# Antibody Fv design against a bacterial TusA-related sulfurtransferase

Target sequence: MSEVLEFDEQVDITDKVCPLTFVTAKVAIEELDDGQVLAIRMNDGEPVQNVPRSFKEDGHKILKLNDNEDGTYTLFVRKVEE

Starting Fv, numbered sequentially along each chain: VH: QVQLKESGPGLVQPSQTLSLTCTVSGFSLTSHSVNWVRQATGRGLEWMGGVTKGGSTLYNSALKSRLTITRDTSKSQVFLKMHSLQSEDTATYYCARPLKQGKRITQILDAWGQGTTVTVSS VL: DIQMTQSPASLSASLGETVTIECRASEDIDDDLAWYQQKPGKSPQLLIYNANELKTGVPSRFSGSGSGTQYSLKINSLQSEDVASYFCQHGDFYTATFGGGTKLELK

Here is the predicted structure of the unmutated complex.
Amino acid sequence: MSEVLEFDEQVDITDKVCPLTFVTAKVAIEELDDGQVLAIRMNDGEPVQNVPRSFKEDGHKILKLNDNEDGTYTLFVRKVEE
Amino acid sequence: QVQLKESGPGLVQPSQTLSLTCTVSGFSLTSHSVNWVRQATGRGLEWMGGVTKGGSTLYNSALKSRLTITRDTSKSQVFLKMHSLQSEDTATYYCARPLKQGKRITQILDAWGQGTTVTVSS
Amino acid sequence: DIQMTQSPASLSASLGETVTIECRASEDIDDDLAWYQQKPGKSPQLLIYNANELKTGVPSRFSGSGSGTQYSLKINSLQSEDVASYFCQHGDFYTATFGGGTKLELK
Repeated sequence: MSEVLEFDEQVDITDKVCPLTFVTAKVAIEELDDGQVLAIRMNDGEPVQNVPRSFKEDGHKILKLNDNEDGTYTLFVRKVEE
Repeated sequence: QVQLKESGPGLVQPSQTLSLTCTVSGFSLTSHSVNWVRQATGRGLEWMGGVTKGGSTLYNSALKSRLTITRDTSKSQVFLKMHSLQSEDTATYYCARPLKQGKRITQILDAWGQGTTVTVSS
Repeated sequence: DIQMTQSPASLSASLGETVTIECRASEDIDDDLAWYQQKPGKSPQLLIYNANELKTGVPSRFSGSGSGTQYSLKINSLQSEDVASYFCQHGDFYTATFGGGTKLELK
């Protein structure tokens, strides 16, 4: 059973390489209002390990990570104003 | 019948490297991830890390500098290697399989091996 | 880092009693909480995930509740086979943190 999580904006970083992966996602979440949710599609590997940690270090709320079953993953992050 | 079984040495000396094997059956390593958890006698459980179905690894940050997890999908085996052992690494080591919850990825552990006890004695 | 504080550390109860074990997270964990049972000399076994969902095959006398930072495991009508240690765990996709455990014994 798959859970559908609502989001306010989305960004696809599967065509980016480090450091543009996190930078692109960070720019996107900074344009959101407090409490809004960004969905981030990314490749397996380093992005899956590092992007969530970086957003948590920036003080945002990590909601979930979904396996899209095609070698990509979708991370859901809630914007938290400092 | 999902099964995981840990194997390796029971006794090792300080500063040496621990090598453990988790042999799985009843599921494919390409469809499920496998984690390692340890438990010191009379203490809580500590998640060590794991390997995803795609082959990526995740590590407990406290152990990352000395811990390597690998796998051989054709042999249905997951390996743990940890160097610079100390007496506080004495524990029972488990491999375990995360629960599938649709597409959501979690480290909630559904199936566990029986564990293998490792003593680090000086 | 999220810390999980579990209480009590040990508990004695009689057959047929209802017992409650508590688990407190250092921050809101959004129901990403599991409960495990570990009988003496055995591996842990998953009882409850997502704070309140029973794993298939777990007796209905077990229930989980809570939200935010405070969670509870409840065992109604204690049975002798429930003698075990119990652990809570916060687990998301990139890490897992266990509580210190509660040892449950019969009076």

All structures and binding effects described here are computed, and none has been measured.

## 1. Heavy R104Q + I105P

In CDR-H3, heavy R104 rests against target K64. Heavy I105 forms a backbone hydrogen bond with target L65 and packs against target L65, D67 and Y73.

The double variant should bind far less avidly than the starting Fv, which remains the working design. No reliable pose emerges. Proline lacks an amide hydrogen and may disrupt backbone pairing with the target strand, though its effect is not isolated.

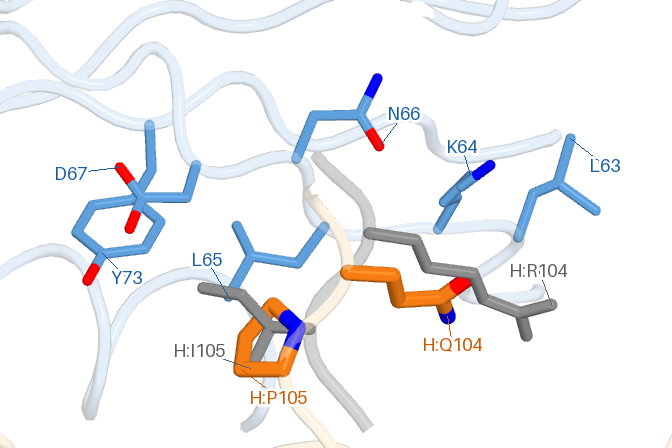
Heavy R104Q + I105P near target K64, L65, D67 and Y73, with old side chains in gray, new ones in orange and target residues in blue. Each close-up shows one of several predicted models, with close polar atoms joined by dashes; some don't hold up in repeat predictions, and the text doesn't count them.

## 2. Heavy S56T + I105L + light D28G

Heavy S56, in CDR-H2, hydrogen-bonds to target D44. Heavy I105 lies on the strand at target L65, and light D28, in CDR-L1, grazes target K61.

As a result of these substitutions, predicted affinity falls sharply. The model cannot place the variant with confidence, so the cause is open. Even leucine is not an exact stand-in for isoleucine, whose beta branch favors an extended backbone.

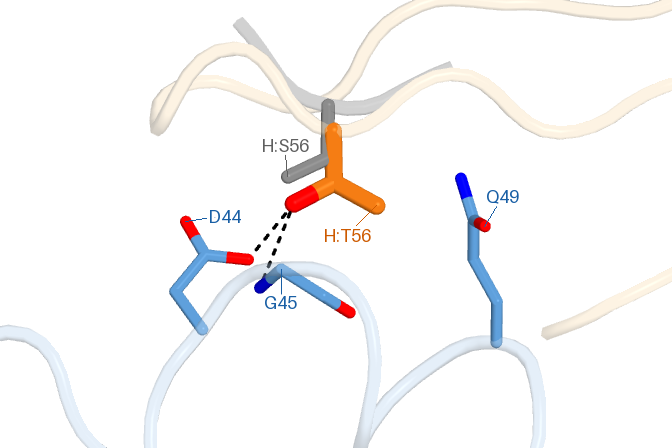
Heavy S56T beside target D44, G45 and Q49.

## 3. Heavy T57G + G102S + light E27G

The backbone of heavy T57 hydrogen-bonds to Q49 on the target helix. Heavy G102 has no lasting contact, while light E27 forms a salt bridge with target K56.

By the model's reckoning, this variant is a much weaker binder than the working design, and its pose is uncertain. Glycine removes the salt-bridging carboxylate and may loosen both loops that receive it.

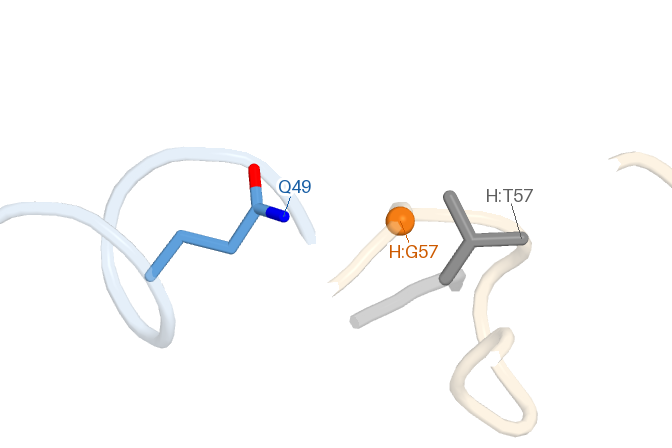
Heavy T57G beside target Q49.

## 4. Heavy T52S + S56P

Both CDR-H2 residues face target D44, which heavy T52 brushes and heavy S56 engages through a hydrogen bond.

Introduced into the working design, the pair produces a predicted gain in binding and is carried forward. Heavy S52 still only brushes target D44, while heavy P56 packs against target D44 and G45. Proline may stiffen the turn enough to repay the lost hydrogen bond, but the two substitutions are not tested separately.

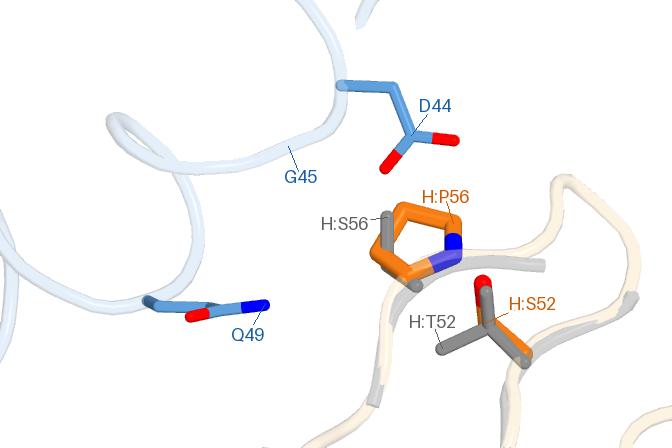
Heavy T52S + S56P near target D44, G45 and Q49.

## 5. Heavy R104G + I105L

Heavy R104 lies against target K64, and heavy I105 pairs with the backbone of target L65 while covering target D67 and Y73.

This variant should bind far less avidly than the working design. No dependable pose is found. A flexible glycine next to a residue without a beta branch could unsettle the stretch of CDR-H3 that follows the target strand.

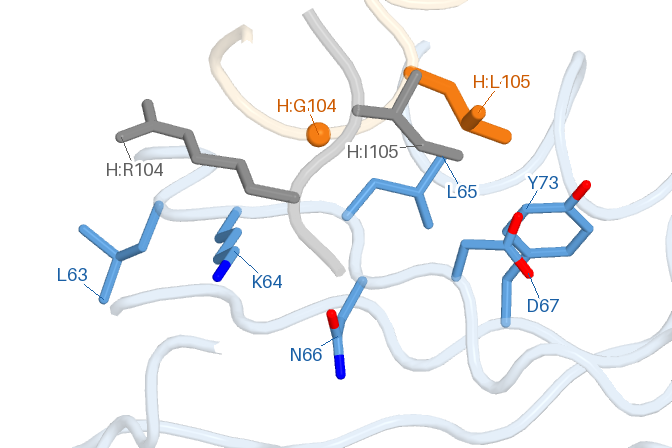
Heavy R104G + I105L along target K64, L65, D67 and Y73.

## 6. Light E27Q + F93T

Light E27 makes the salt bridge to target K56. Light F93, in CDR-L3, fills a largely hydrophobic patch formed by target P52, I62, K64, L65 and L75.

With these substitutions, computed affinity drops steeply and the pose becomes unreliable. Glutamine gives up the charge, and threonine is probably too small and polar to cover the patch. Either could account for the loss.

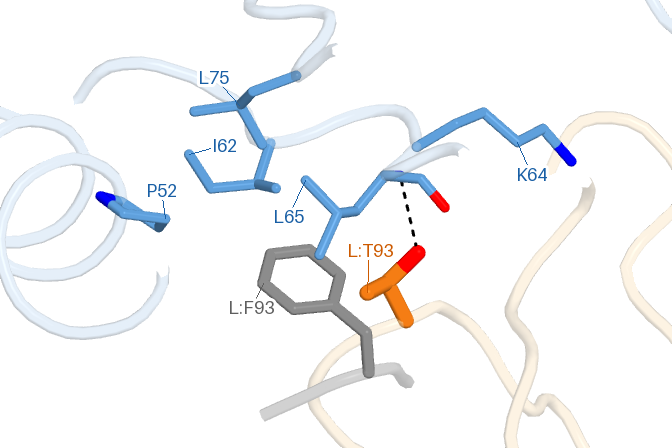
Light F93T among target P52, I62, K64, L65 and L75.

## 7. Heavy L58F + I105T + light F93L

Heavy L58, beside the CDR-H2 turn, leans on target Q49. Heavy I105 and light F93 both pack against target L65 and its surroundings.

The model rates this variant a weaker binder than the working design. Heavy F58 stays on target Q49. Heavy T105 keeps the backbone pairing and adds a hydrogen bond to the target L65 backbone, but no longer packs on target D67 or Y73. Light L93 retains only target P52 and L65.

Heavy S52 and light Y94 gain hydrogen bonds to target D44 and Y73 respectively, while heavy T57 loses its bond to target Q49. The new polar contacts apparently do not make up for the thinner packing.

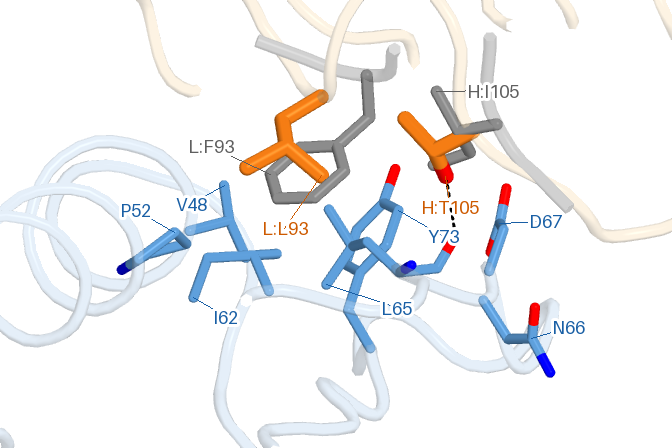
Light F93L + heavy I105T near target P52, I62, L65, D67 and Y73.

## 8. Light K55E

Light K55, in CDR-L2, has no persistent contact with the target.

In the working design, this charge reversal produces a predicted gain in binding, and it is kept. Light E55 makes no steady contact either, although heavy L58 now packs against target V48. The contacts offer no clear explanation for the gain.

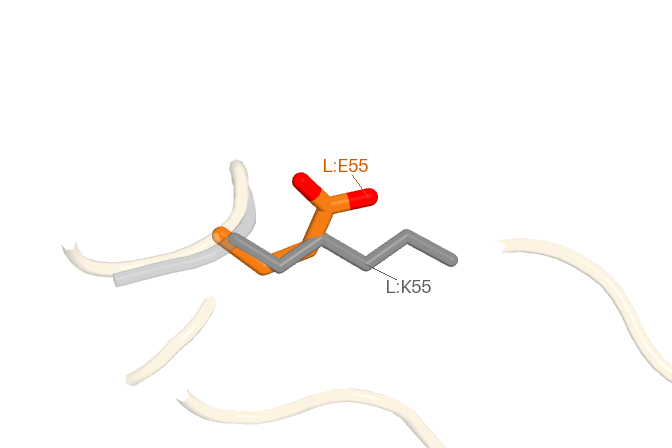
Light K55E, with no target residue close enough to draw.

## 9. Heavy I108L + light F93Y

Heavy I108, in CDR-H3, makes no regular target contact. Light F93 occupies the patch around target P52, I62 and L65.

The variant should bind much less avidly than the working design, and it has no trustworthy pose. The added hydroxyl may fit poorly in this arrangement of the patch, or leucine may reshape CDR-H3. The trial cannot distinguish the two.

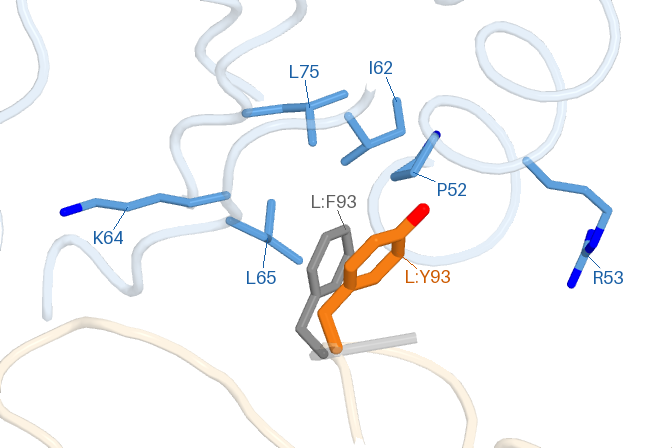
Light F93Y near target P52, I62, L65 and L75.

## 10. Heavy R104E

Heavy R104 packs against target K64, placing two positive side chains close together.

As a result of heavy R104E, predicted affinity decreases, so the working design keeps arginine. Glutamate still packs against target K64, but no salt bridge appears. Opposite charges are evidently not enough in this setting, and the contacts leave the loss unexplained.

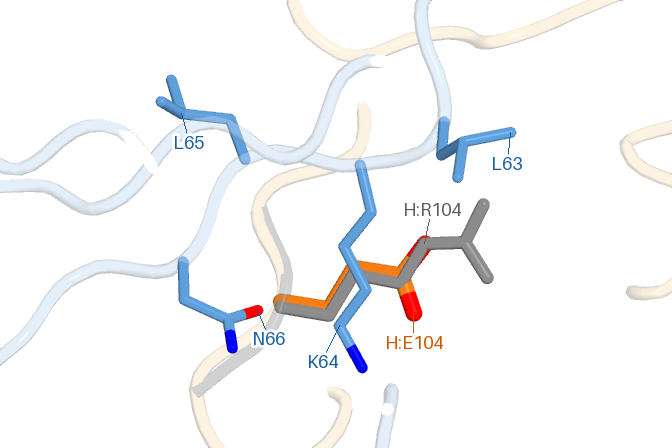
Heavy R104E beside target L63, K64, L65 and N66.

## 11. Heavy R104E + light F93Y + Y94D

Heavy R104 contacts target K64, and light F93 covers the hydrophobic patch. Its neighbor, light Y94, packs against target R53 and I62 and makes a backbone hydrogen bond to that arginine.

By the model's reckoning, this variant is a far stronger binder, and it becomes the working design. The pose shifts. Heavy E104 stays on target K64, light Y93 packs against target K56, I62 and L65, and light D94 just reaches target K56. In CDR-H2, the backbone of heavy G55 gains hydrogen bonds to target D44, Q49 and Y73. Heavy P56 leaves target D44, and heavy L58 leaves target V48 and Q49.

Heavy R104E alone and light F93Y with heavy I108L both fared poorly, so context matters. Replacing the bulky light Y94 may let the Fv settle differently, but no trial isolates that substitution.

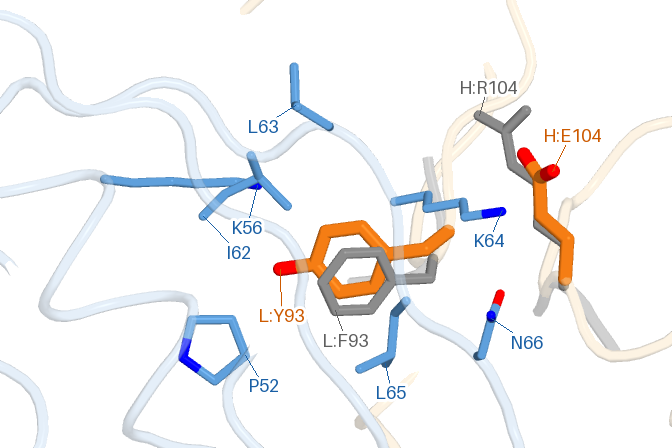
Light F93Y + heavy R104E near target K56, I62, K64 and L65.

## 12. Light D28T + D94L

Both aspartates make only glancing contacts, light D28 with target K61 and light D94 with target K56.

Introduced into the working design, the pair produces a large predicted loss in binding. Light T28 still grazes target K61, and light L94 skims target R53 and K56. Heavy K53 forms a salt bridge with target D67, but heavy G55 loses its bonds to target D44 and Q49, and heavy P56 leaves target L65. Negative charge near the target lysines may help orient the whole Fv.

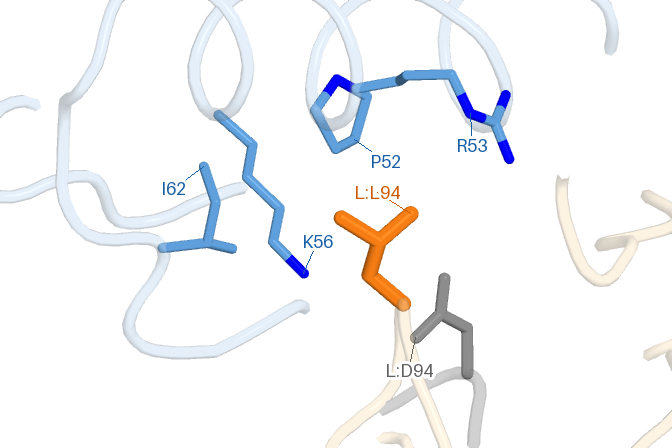
Light D94L near target P52, R53, K56 and I62.

## 13. Heavy G55T

Heavy G55 hydrogen-bonds through its backbone to target D44, Q49 and Y73.

The threonine variant should bind less avidly than the working design. Heavy T55 packs against target Y73 but makes none of those bonds, and heavy T57 loses its hydrogen bonds to target Q49. Heavy P56 moves from target L65 to Q49, and heavy K53 bridges to target D67. The turn probably needs glycine's small size or conformational freedom to bring its backbone this close.

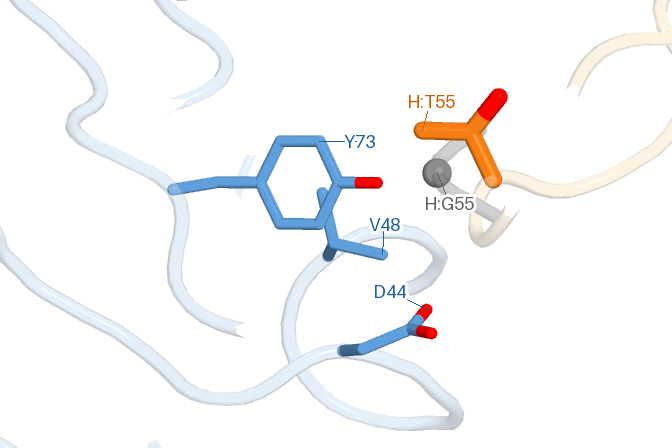
Heavy G55T near target D44, V48 and Y73.

## 14. Heavy T57K + G102N + light D94T

Heavy T57 hydrogen-bonds to target Q49 through both backbone and side chain. Heavy G102 grazes target E69, and light D94 grazes target K56.

These substitutions lower predicted affinity substantially, leaving no credible pose. Lysine cannot reproduce threonine's short-reaching hydroxyl, and light position 94 again loses its charge. Their separate contributions are unknown.

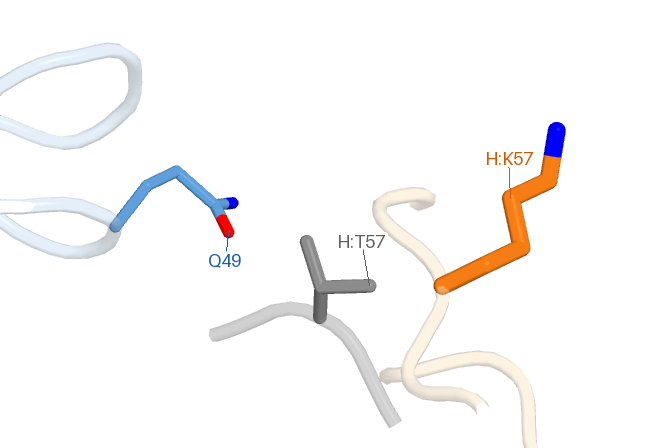
Heavy T57K beside target Q49, with the variant laid onto the earlier design's pose.

## 15. Heavy G54I + light Y93S + D94L

Heavy G54 lightly touches target D44 and Y73. Light Y93 packs against target K56, I62 and L65, with light D94 at the edge of target K56.

The model judges this variant a much weaker binder than the working design. In a shifted pose, heavy I54 makes only marginal contacts. Light S93 lies against target K64 and L65 and hydrogen-bonds to the latter's backbone, while light L94 covers target P52 and I62.

Salt bridges form from heavy K53 to target D67 and from light E27 to target K61. However, heavy G55 loses its bonds to target D44 and Y73, and heavy T57 loses its side-chain bond to target Q49. Removing the aromatic ring and displacing CDR-H2 likely outweigh the new contacts.

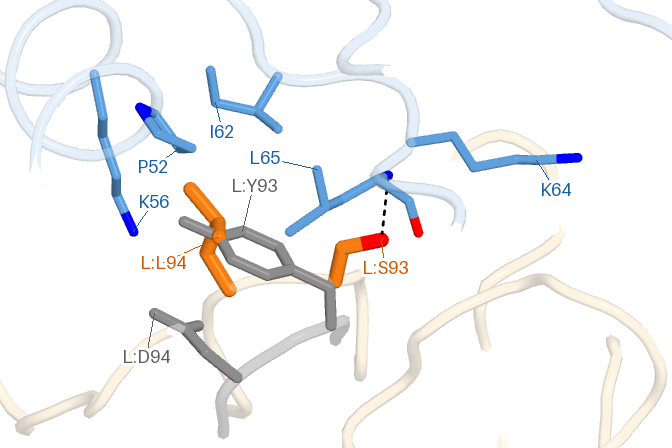
Light Y93S + D94L near target P52, K56, I62, K64 and L65.

## 16. Heavy G54K + K103H + light Y93M

Heavy G54 sits at the fringe of target D44 and Y73. Heavy K103 packs on target N66 and pairs with the backbone of target D67. Light Y93 spans target K56, I62 and L65.

Together, these substitutions produce a large loss in predicted binding, and the placement is uncertain. Lysine may crowd the CDR-H2 turn, and methionine lacks tyrosine's flat face, but no single substitution can be blamed.

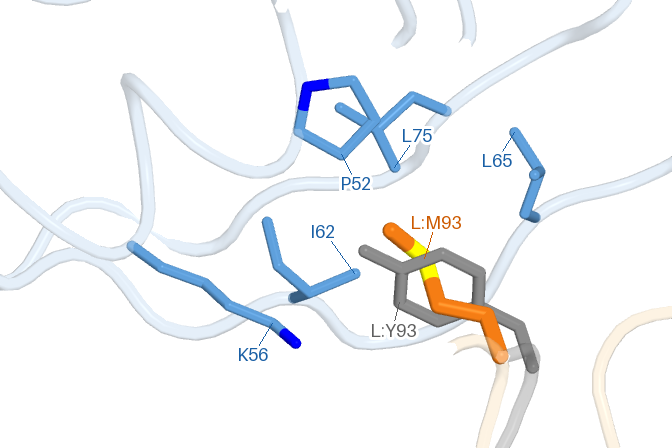
Light Y93M near target K56, I62 and L65, with the variant laid onto the earlier design's pose.

## 17. Heavy P56T + I105M

Heavy P56 packs against target L65. Heavy I105 pairs with that residue's backbone and packs against target L65, D67 and Y73.

This variant should bind far less avidly than the working design. Heavy T56 hydrogen-bonds to target D44 and the G45 backbone and rests on target Q49. Heavy M105 keeps the backbone pairing but loses target D67.

Although heavy K53 bridges to target D67, heavy G55 loses its entire hydrogen-bond network, and heavy K64 approaches the like-charged target R53. Both new side chains allow more motion, which may let the turn slip.

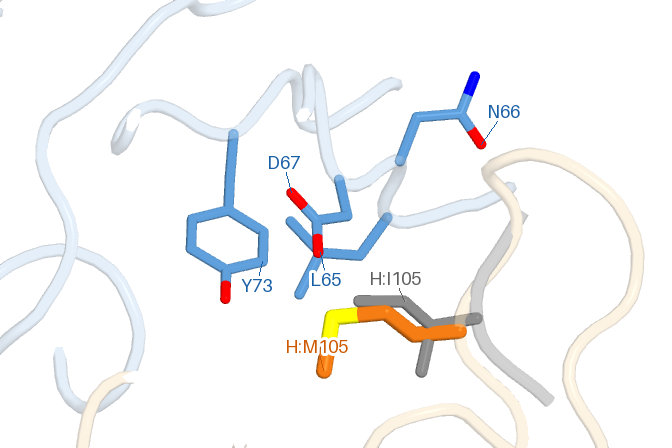
Heavy I105M near target L65, N66, D67 and Y73.

## What the predictions favor for this target

The best design comes from trial 11 and carries heavy T52S + S56P + R104E and light K55E + F93Y + Y94D. It is predicted to bind far better than the starting Fv, with a confidently modelled interface.

Final sequence: VH: QVQLKESGPGLVQPSQTLSLTCTVSGFSLTSHSVNWVRQATGRGLEWMGGVSKGGPTLYNSALKSRLTITRDTSKSQVFLKMHSLQSEDTATYYCARPLKQGKEITQILDAWGQGTTVTVSS VL: DIQMTQSPASLSASLGETVTIECRASEDIDDDLAWYQQKPGKSPQLLIYNANELETGVPSRFSGSGSGTQYSLKINSLQSEDVASYFCQHGDYDTATFGGGTKLELK

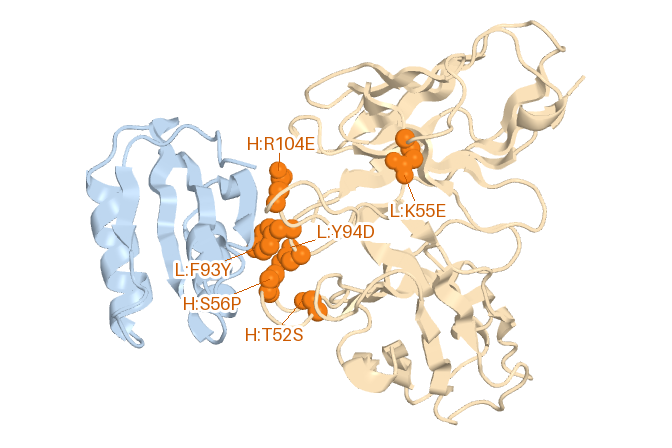
The final complex, with the target in pale blue, the binder in pale orange and side chains that differ from the start as orange spheres.

The predictions favor backbone pairing along the target strand, from heavy K103 to target D67 and from heavy I105 to target L65. Isoleucine's branched, nonpolar side chain appears to suit position 105. Every variant replacing it fares worse, though each carries other substitutions.

CDR-H2 does best as a compact turn, with glycine at heavy 55 bonding to target D44, Q49 and Y73, proline at heavy 56 against target L65, and threonine at heavy 57 bonding to target Q49. Light 93 appears to need an aromatic ring over target I62 and L65. Light Y93, light D94 and heavy E104 are favored as a set and are best transferred together. Light E55 helps in the model without any steady contact.

The predictions argue against adding side chains at heavy 54 or 55, shrinking light 93, or neutralizing light D94, although only heavy G55T is tested alone. They also discourage trading the CDR-H2 hydrogen bonds for a salt bridge, since heavy K53 regains target D67 in several variants that are all predicted to bind more weakly.